# Designing a minibinder for a Selaginella USP domain

The target is a USP domain-containing protein from Selaginella moellendorffii.

Target sequence: MVSSTPESFTSLSLPVHETAQPVSLESCIREYTKDDVLDSWHCPKCKRNQKDAVKKLELGKLPRNLILHLARFKCDSSGSVEKIDTTVEFPQISTLWEQEYKLYGLINHMGDSDYGHYTATIKLPNGKWYSFDDEVVEEIFEPSRCSSDAYILFYHKTSV

Starting binder: QFDLEEDRRQLKAYVKRTREAAGSRRAFERVLREFSDYLIDPNPELRRLFERDKGSNGVDFTARFQ

The predicted pose of the binder on its target:
């Protein structure tokens, strides 16, 4: 009773747990890839719905371009959208899947789900980091290494 | 070569498109892919790394059900 399906993603949408303690980016990925028990799954081999099927994700080739979306917006039972503002650690050089990845850009979101504000922090071709906050553009020394505002992270693999 | 005013306009547009595409996984991934290309293509260090590294352009998983 084993079925295998290849899946390829341009980006990963990582769930972010509501917690007062900072979480690492590696732990968010670990949570994404952990085994998942499905309440109901249609088995294509036996043509029946199965209870308690286990979904396992096995990584293929390592991505050279890793785009991570921190899934901070969730819909509650009333249909309202809430923002999860857990602090996530995202160092410029991060070890993911035992490989070194280097941050080259990020998008931040501040505020609640309805009236939030987005900014970008980008490494430009001159090798320097810049913060883009609407009309305000300023060079910065380096991006933050953790925040409750980080929303999308752009990493590249540094090893061949 | 980069232009900070052009970069400001493009980044603002990509951020807006990212928010607007949240309801469609395909649209969201397309916008993020285009955004990453915008960051990579004009940057000689990043472009050189991606030209030498022939790894995956995305994250490839095999989902097994049992």
């Amino acid at each position: 009773m084993v079925s295998s399906t290849p899946e390829s993603f341009t980006s990963l949408s990582l769930p972010v747990h509501e917690t007062a303690q900072p979480v690492s980016l590696e732990s968010c990925i670990r949570e994404y890839t952990k085994d998942d028990v499905l309440d109901s799954w249609h088995c294509p081999k036996c043509k029946r719905n199965q209870k308690d099927a286990v979904k396992k994700l096995e990584l293929g080739k390592l991505p050279r371009n890793l785009i991570l979306h921190l899934a901070r917006f969730k819909c509650d039972s009333s249909g309202s959208v809430e923002k999860i503002d857990t602090t996530v650690e995202f160092p410029q050089i991060s070890t993911l899947w035992e490989q070194e990845y280097k941050l080259y850009g990020l998008i931040n979101h501040m505020g609640d789900s309805d009236y939030g504000h987005y900014t970008a922090t980008i490494k430009l071709p001159n090798g320097k980091w810049y913060s883009f906050d609407d009309e305000v553009v300023e060079e910065i020394f380096e991006p933050s290494r953790c925040s409750s505002d980080a929303y999308i992270l752009f990493y590249h693999k540094t090893s061949v | 070569q980069f232009d900070l005013e052009e970069d400001r306009r493009q980044l603002k547009a990509y951020v807006k498109r990212t928010r607007e595409a949240a309801g469609s996984r395909r649209a969201f991934e397309r916008v993020l892919r285009e955004f990453s290309d915008y960051l990579i293509d004009p940057n000689p260090e990043l472009r050189r790394l991606f030209e030498r590294d022939k790894g995956s352009n995305g994250v490839d998983f095999t989902a097994r059900f049992q």

Every structure and outcome here is a computational prediction, not a measurement.

## T62R+A63E

The starting binder is the first template, the best design so far. What happens when its strand gains two charges?

Result: The pair is expected to hurt. Both positions keep their backbone hydrogen bonds, and Arg62 adds a hydrogen bond to target Ser4. Glu63 forms a salt bridge with target Lys55 but sits near target Glu7, where repulsion may outweigh the gains.

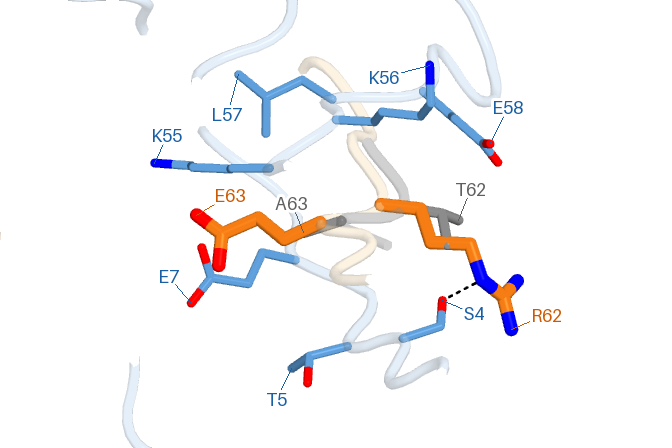
T62R+A63E, with old side chains gray, new ones orange, and target residues including Ser4, Glu7 and Lys55 blue. The close-ups each come from a single predicted structure, whose polar contacts are dashed; the text goes by what most predictions agree on, which may be fewer bonds.

## F61L+F65L

Can leucines replace the strand's phenylalanines?

Result: The predicted effect is strongly negative. In the template, Phe61 lies against target Phe9, Leu12, Tyr32, Thr33, Leu57 and Leu59, while Phe65 meets target Leu38, Trp41 and Lys55. Leucine may underfill these sites, but this design cannot be placed reliably.

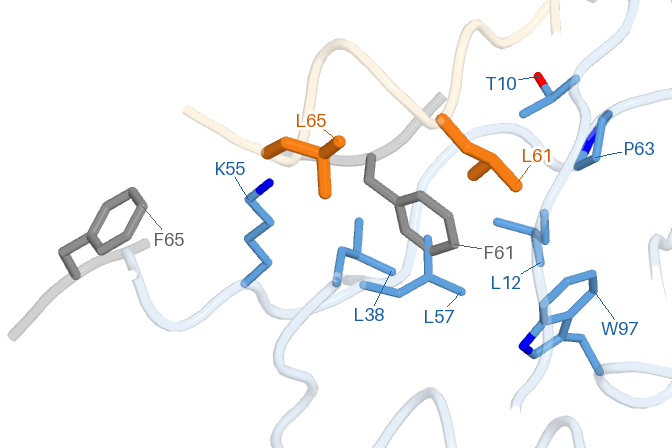
F61L+F65L with target Leu12, Leu38, Lys55 and Leu57.

## R19Y+D60H

What if rings replace charges in the first helix and the strand?

Result: This is predicted to be very damaging. Binder Arg19 normally rests on target Tyr118, and binder Asp60 hydrogen-bonds to target Ser8 and, through its backbone, Gly60. The new binding geometry is uncertain, and either mutation could be responsible.

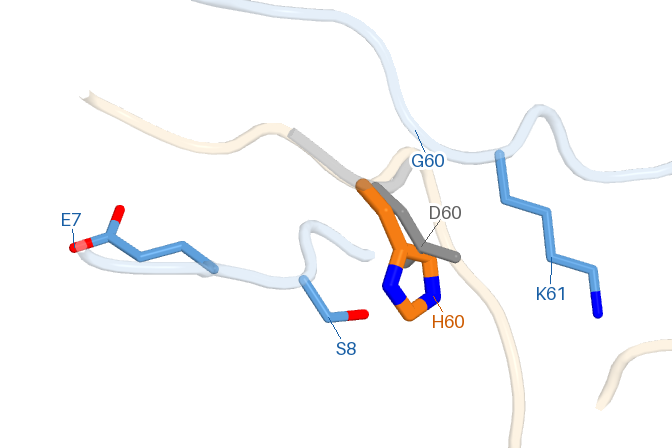
D60H with target Glu7, Ser8, Gly60 and Lys61.

## F2A+D53E

How does trimming one loop residue and lengthening another play out?

Result: The combination is computed to be unfavorable. Ala2 gives up the phenylalanine's contacts with target Leu124, Pro125 and Asn126. Glu53 stays against target Arg64 but lacks the salt bridge to target Lys157. Either loss could matter.

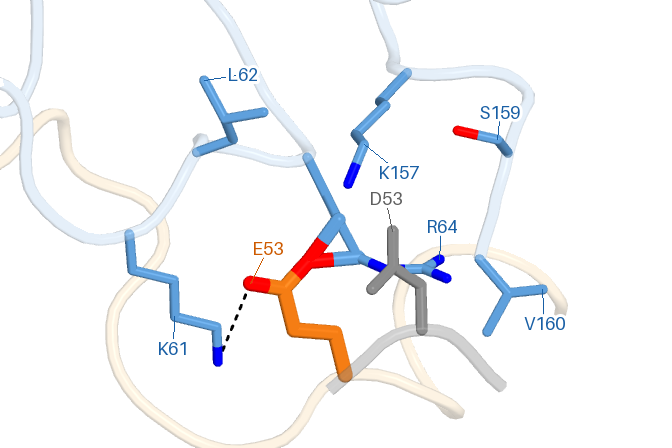
D53E with target Arg64 and Lys157.

## F61Y

What does a hydroxyl do on the binder's Phe61?

Result: It is expected to hurt. The ring's target neighbors, including Phe9, Leu57 and Leu59, are mostly nonpolar and may accommodate a hydroxyl poorly. Without a dependable model of the new complex, that explanation is tentative.

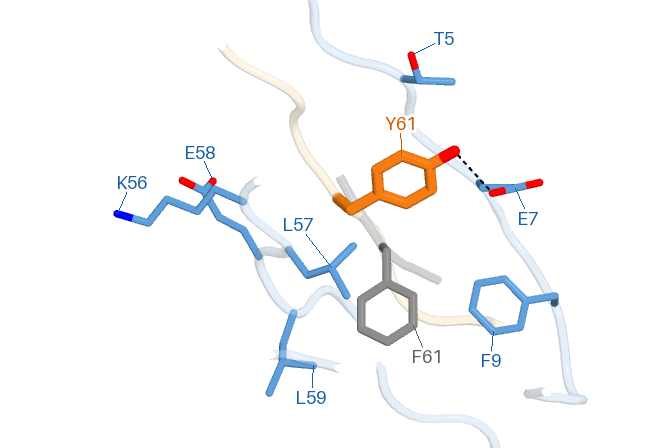
F61Y with target Phe9, Leu57 and Leu59.

## P42V+A63I

What comes of branched hydrophobic residues at the second helix's end and in the strand?

Result: The pair is predicted to be highly advantageous, and this design becomes the template. Ile63 keeps the backbone bond to target Thr5 and reaches target Glu7, Phe9, Lys55 and Leu57, which alanine does not. Val42, like proline, only grazes target Pro125. The added packing suggests Ile63 contributes, though replacing proline could also steady the helix.

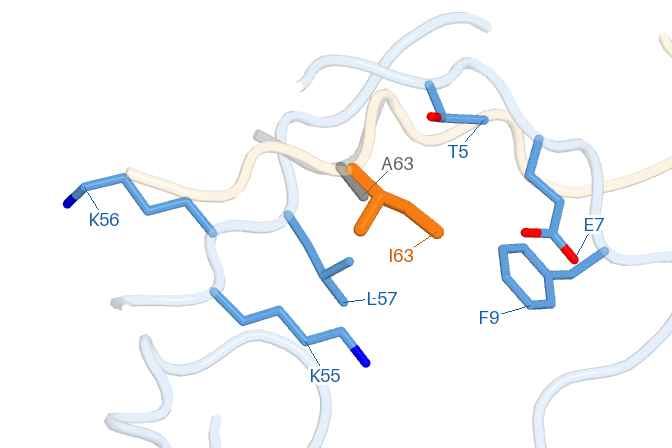
A63I with target Glu7, Phe9, Lys55 and Leu57.

## F2Q

Does glutamine suit the binder's opening loop?

Result: The predicted effect is negative. Gln2 touches target Leu124, as Phe2 does in this template, while binder Asp53 loses a backbone hydrogen bond to target Arg64. The local contacts offer no clear explanation.

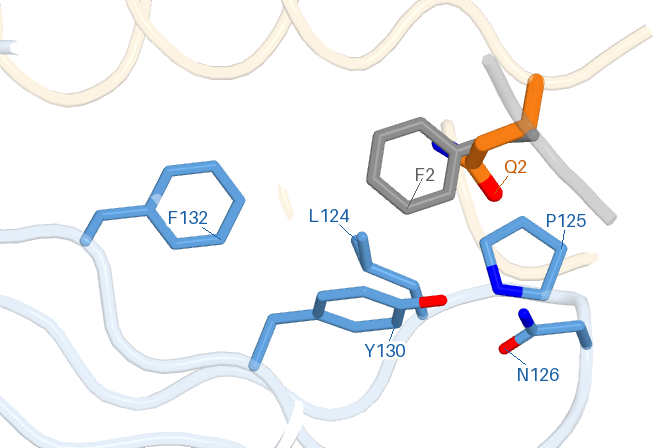
F2Q with target Leu124, Pro125 and Asn126.

## L49G+V59Y

How about glycine in the third helix and tyrosine at the strand's start?

Result: Together they are expected to hurt badly. Binder Val59 pairs its backbone with target Phe9 and nestles against target Leu12 and Pro63. Tyr59 loses that pairing and lies against target Lys61, Leu62 and Pro63, suggesting it is too bulky. Binder Leu49 has little target contact to lose, but glycine may loosen its helix.

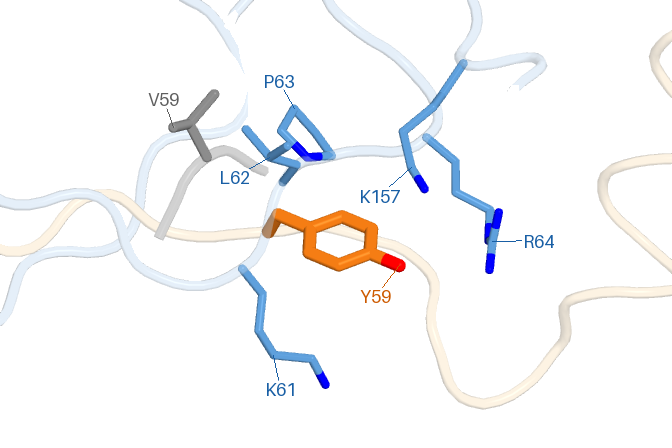
V59Y with target Lys61, Leu62 and Pro63, the old binder overlaid on the new pose.

## I40T+N57S

What do small hydroxyl-bearing residues do in the second helix and the loop before the strand?

Result: They are computed to be very unfavorable. Binder Ile40 contacts target Asn65 and Tyr104, whereas Thr40 keeps only Tyr104. Position 57 merely brushes the target before and after. Reduced packing or an altered loop shape could be the cause.

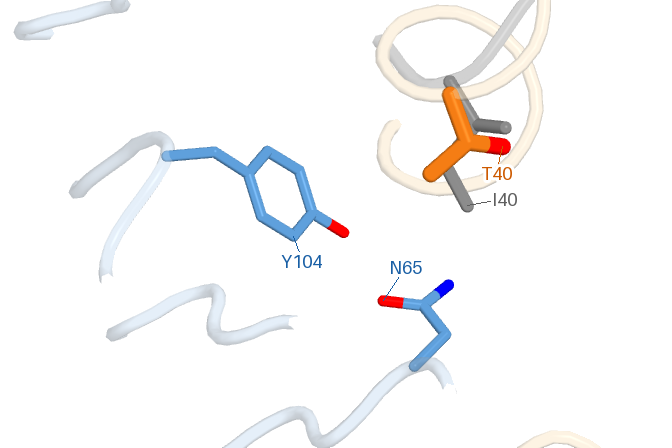
I40T with target Asn65 and Tyr104.

## L32D

Can the middle of the second helix take an aspartate?

Result: The mutation is predicted to be severely damaging. Binder Leu32 sits on target Ile67 and Ile152, which Asp32 hardly reaches, and neighboring contacts rearrange. A charge probably pays heavily for shedding water against this hydrophobic patch.

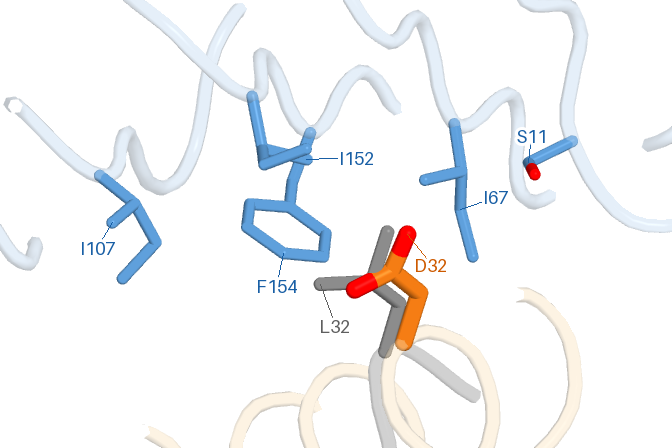
L32D with target Ile67, Ile152 and Phe154.

## R19M+A22Y

What follows from methionine and tyrosine late in the first helix?

Result: The predicted effect is sharply negative. Met19 retains target Tyr118 and adds target Tyr151, while Tyr22 reaches target His69. Binder Phe28, however, loses its contact with Tyr151, so the newcomers may be crowding an existing fit.

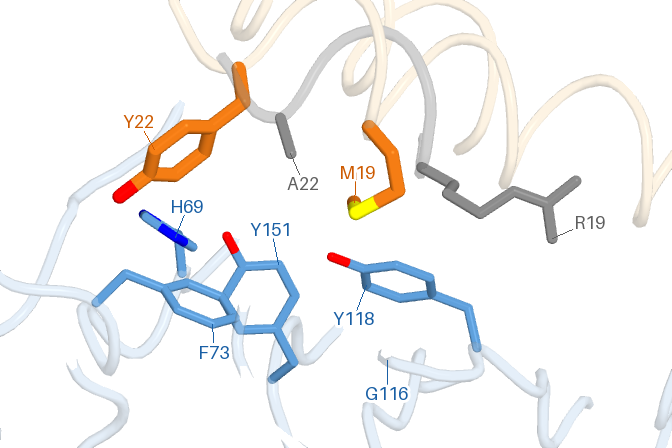
R19M+A22Y with target His69, Tyr118 and Tyr151.

## S36G+T62R

How does glycine in the second helix combine with arginine in the strand?

Result: This design is computed to be strongly unfavorable. Gly36 loses serine's hydrogen bond to target Asn65 and its close fit against target Ile67 and Phe154, a plausible cause. Arg62 preserves the backbone bond to target Glu58 but is never tested alone, so it may share the blame.

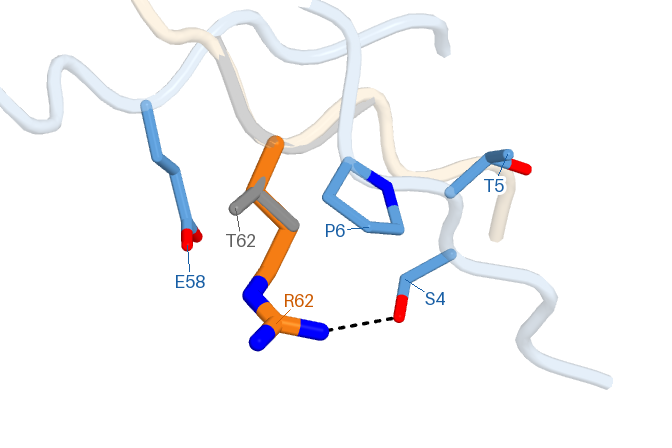
T62R with target Ser4 and Glu58.

## L39F

What if the second helix's Leu39 grows into phenylalanine?

Result: It is expected to hurt greatly. Phe39 keeps target Tyr104, Ile122 and Phe154 and adds Gly105, but binder Leu11 loses touch with Ile122. The larger ring may displace its neighbor on this shared surface.

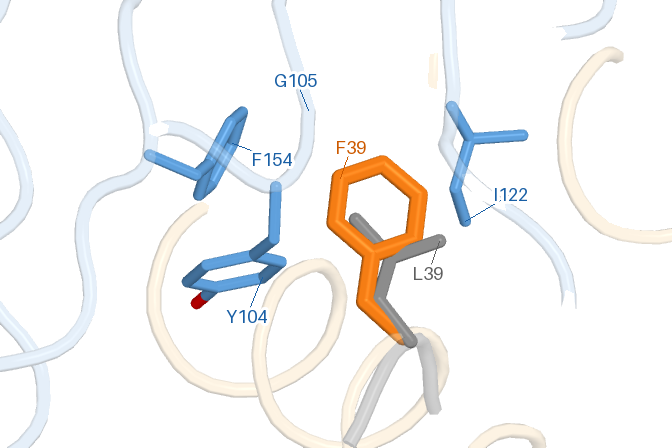
L39F with target Tyr104, Gly105, Ile122 and Phe154.

## L11I

Does moving a side-chain branch in the first helix matter?

Result: The predicted effect is strongly positive, and Ile11 joins the template. It contacts target Ile122 and Phe132 just as leucine does, while binder Leu39 loses target Phe154. The contacts do not explain the gain, although a subtly better shape match is possible.

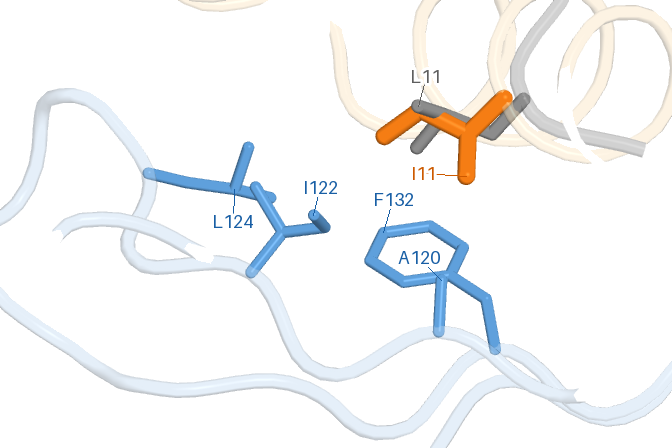
L11I with target Ile122 and Phe132.

## F50Q

Can a polar residue replace the third helix's phenylalanine?

Result: Glutamine is predicted to be tolerated, leaving the template unchanged. Gln50 loses target Asn65 and His156 but stays against target Arg64 and gains a backbone hydrogen bond there, which may compensate.

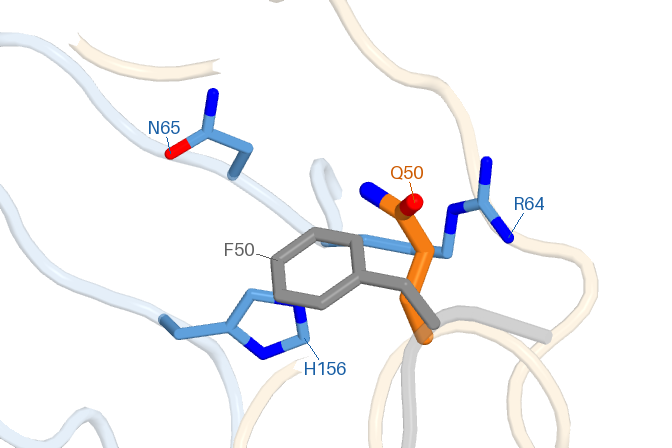
F50Q with target Arg64, Asn65 and His156.

## F2S

How does serine fare in the opening loop?

Result: It is computed to be about neutral and is not carried forward. Ser2 keeps target Pro125 but loses Leu124 and Asn126, while binder Leu39 regains target Phe154. The ring thus seems dispensable in this template, despite glutamine's penalty in the previous one.

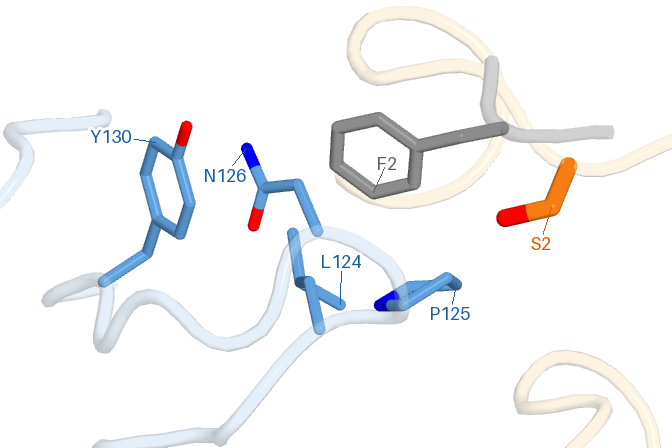
F2S with target Leu124, Pro125 and Asn126.

## E29I+F35L

What do two aliphatic replacements do in the second helix?

Result: They are expected to make little difference, so the template stays. Glu29 skims target Ser11, whereas Ile29 settles on target Thr10. Leu35 preserves phenylalanine's contacts with target Ile107 and Phe154, so it may suffice, unless opposing effects cancel.

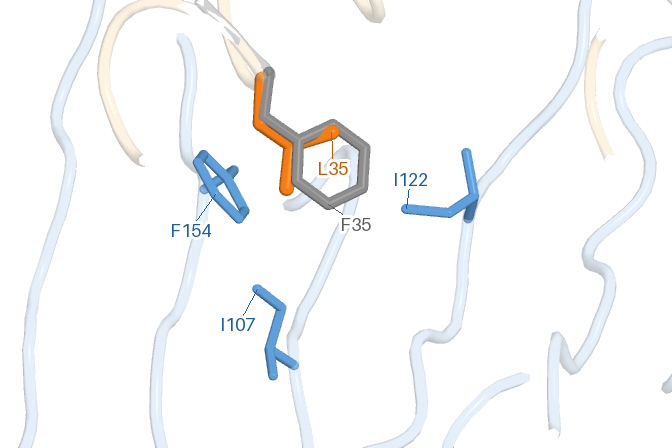
F35L with target Ile107 and Phe154.

## P42V+A63I+L11I

The best design overall carries these mutations and is predicted to bind far better than the start.

Final sequence: QFDLEEDRRQIKAYVKRTREAAGSRRAFERVLREFSDYLIDVNPELRRLFERDKGSNGVDFTIRFQ

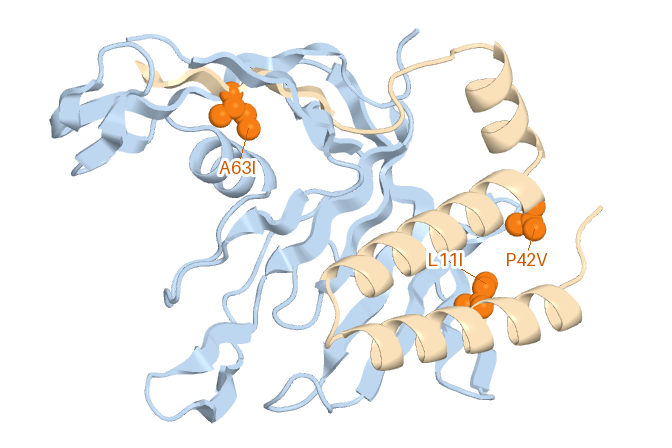
The final complex, with the target pale blue, the binder pale orange, and the P42V+A63I+L11I side chains as orange spheres.

## What this target wants

The predictions favor a binder strand, residues 59 to 66, that pairs its backbone with the target's strands. Its preferred side chains are a compact Val59, phenylalanines at 61 and 65, and a hydrophobic Ile63, tested only alongside Val42.

On the helices, they favor closely fitted aliphatic residues: Ile11 against target Ile122 and Phe132, Leu32 against target Ile67 and Ile152, and Leu39 against target Tyr104 and Ile122. Paired mutations also suggest keeping binder Ser36 for its hydrogen bond and Ile40 for its packing. Binder positions 2, 29, 35 and 50 show some latitude in the final template.

The predictions argue against aspartate at 32, tyrosine at 61 and an aromatic ring at 39. Less certainly, they discourage glutamate at 63, bulk at 22 or 59, and glycine within the helices.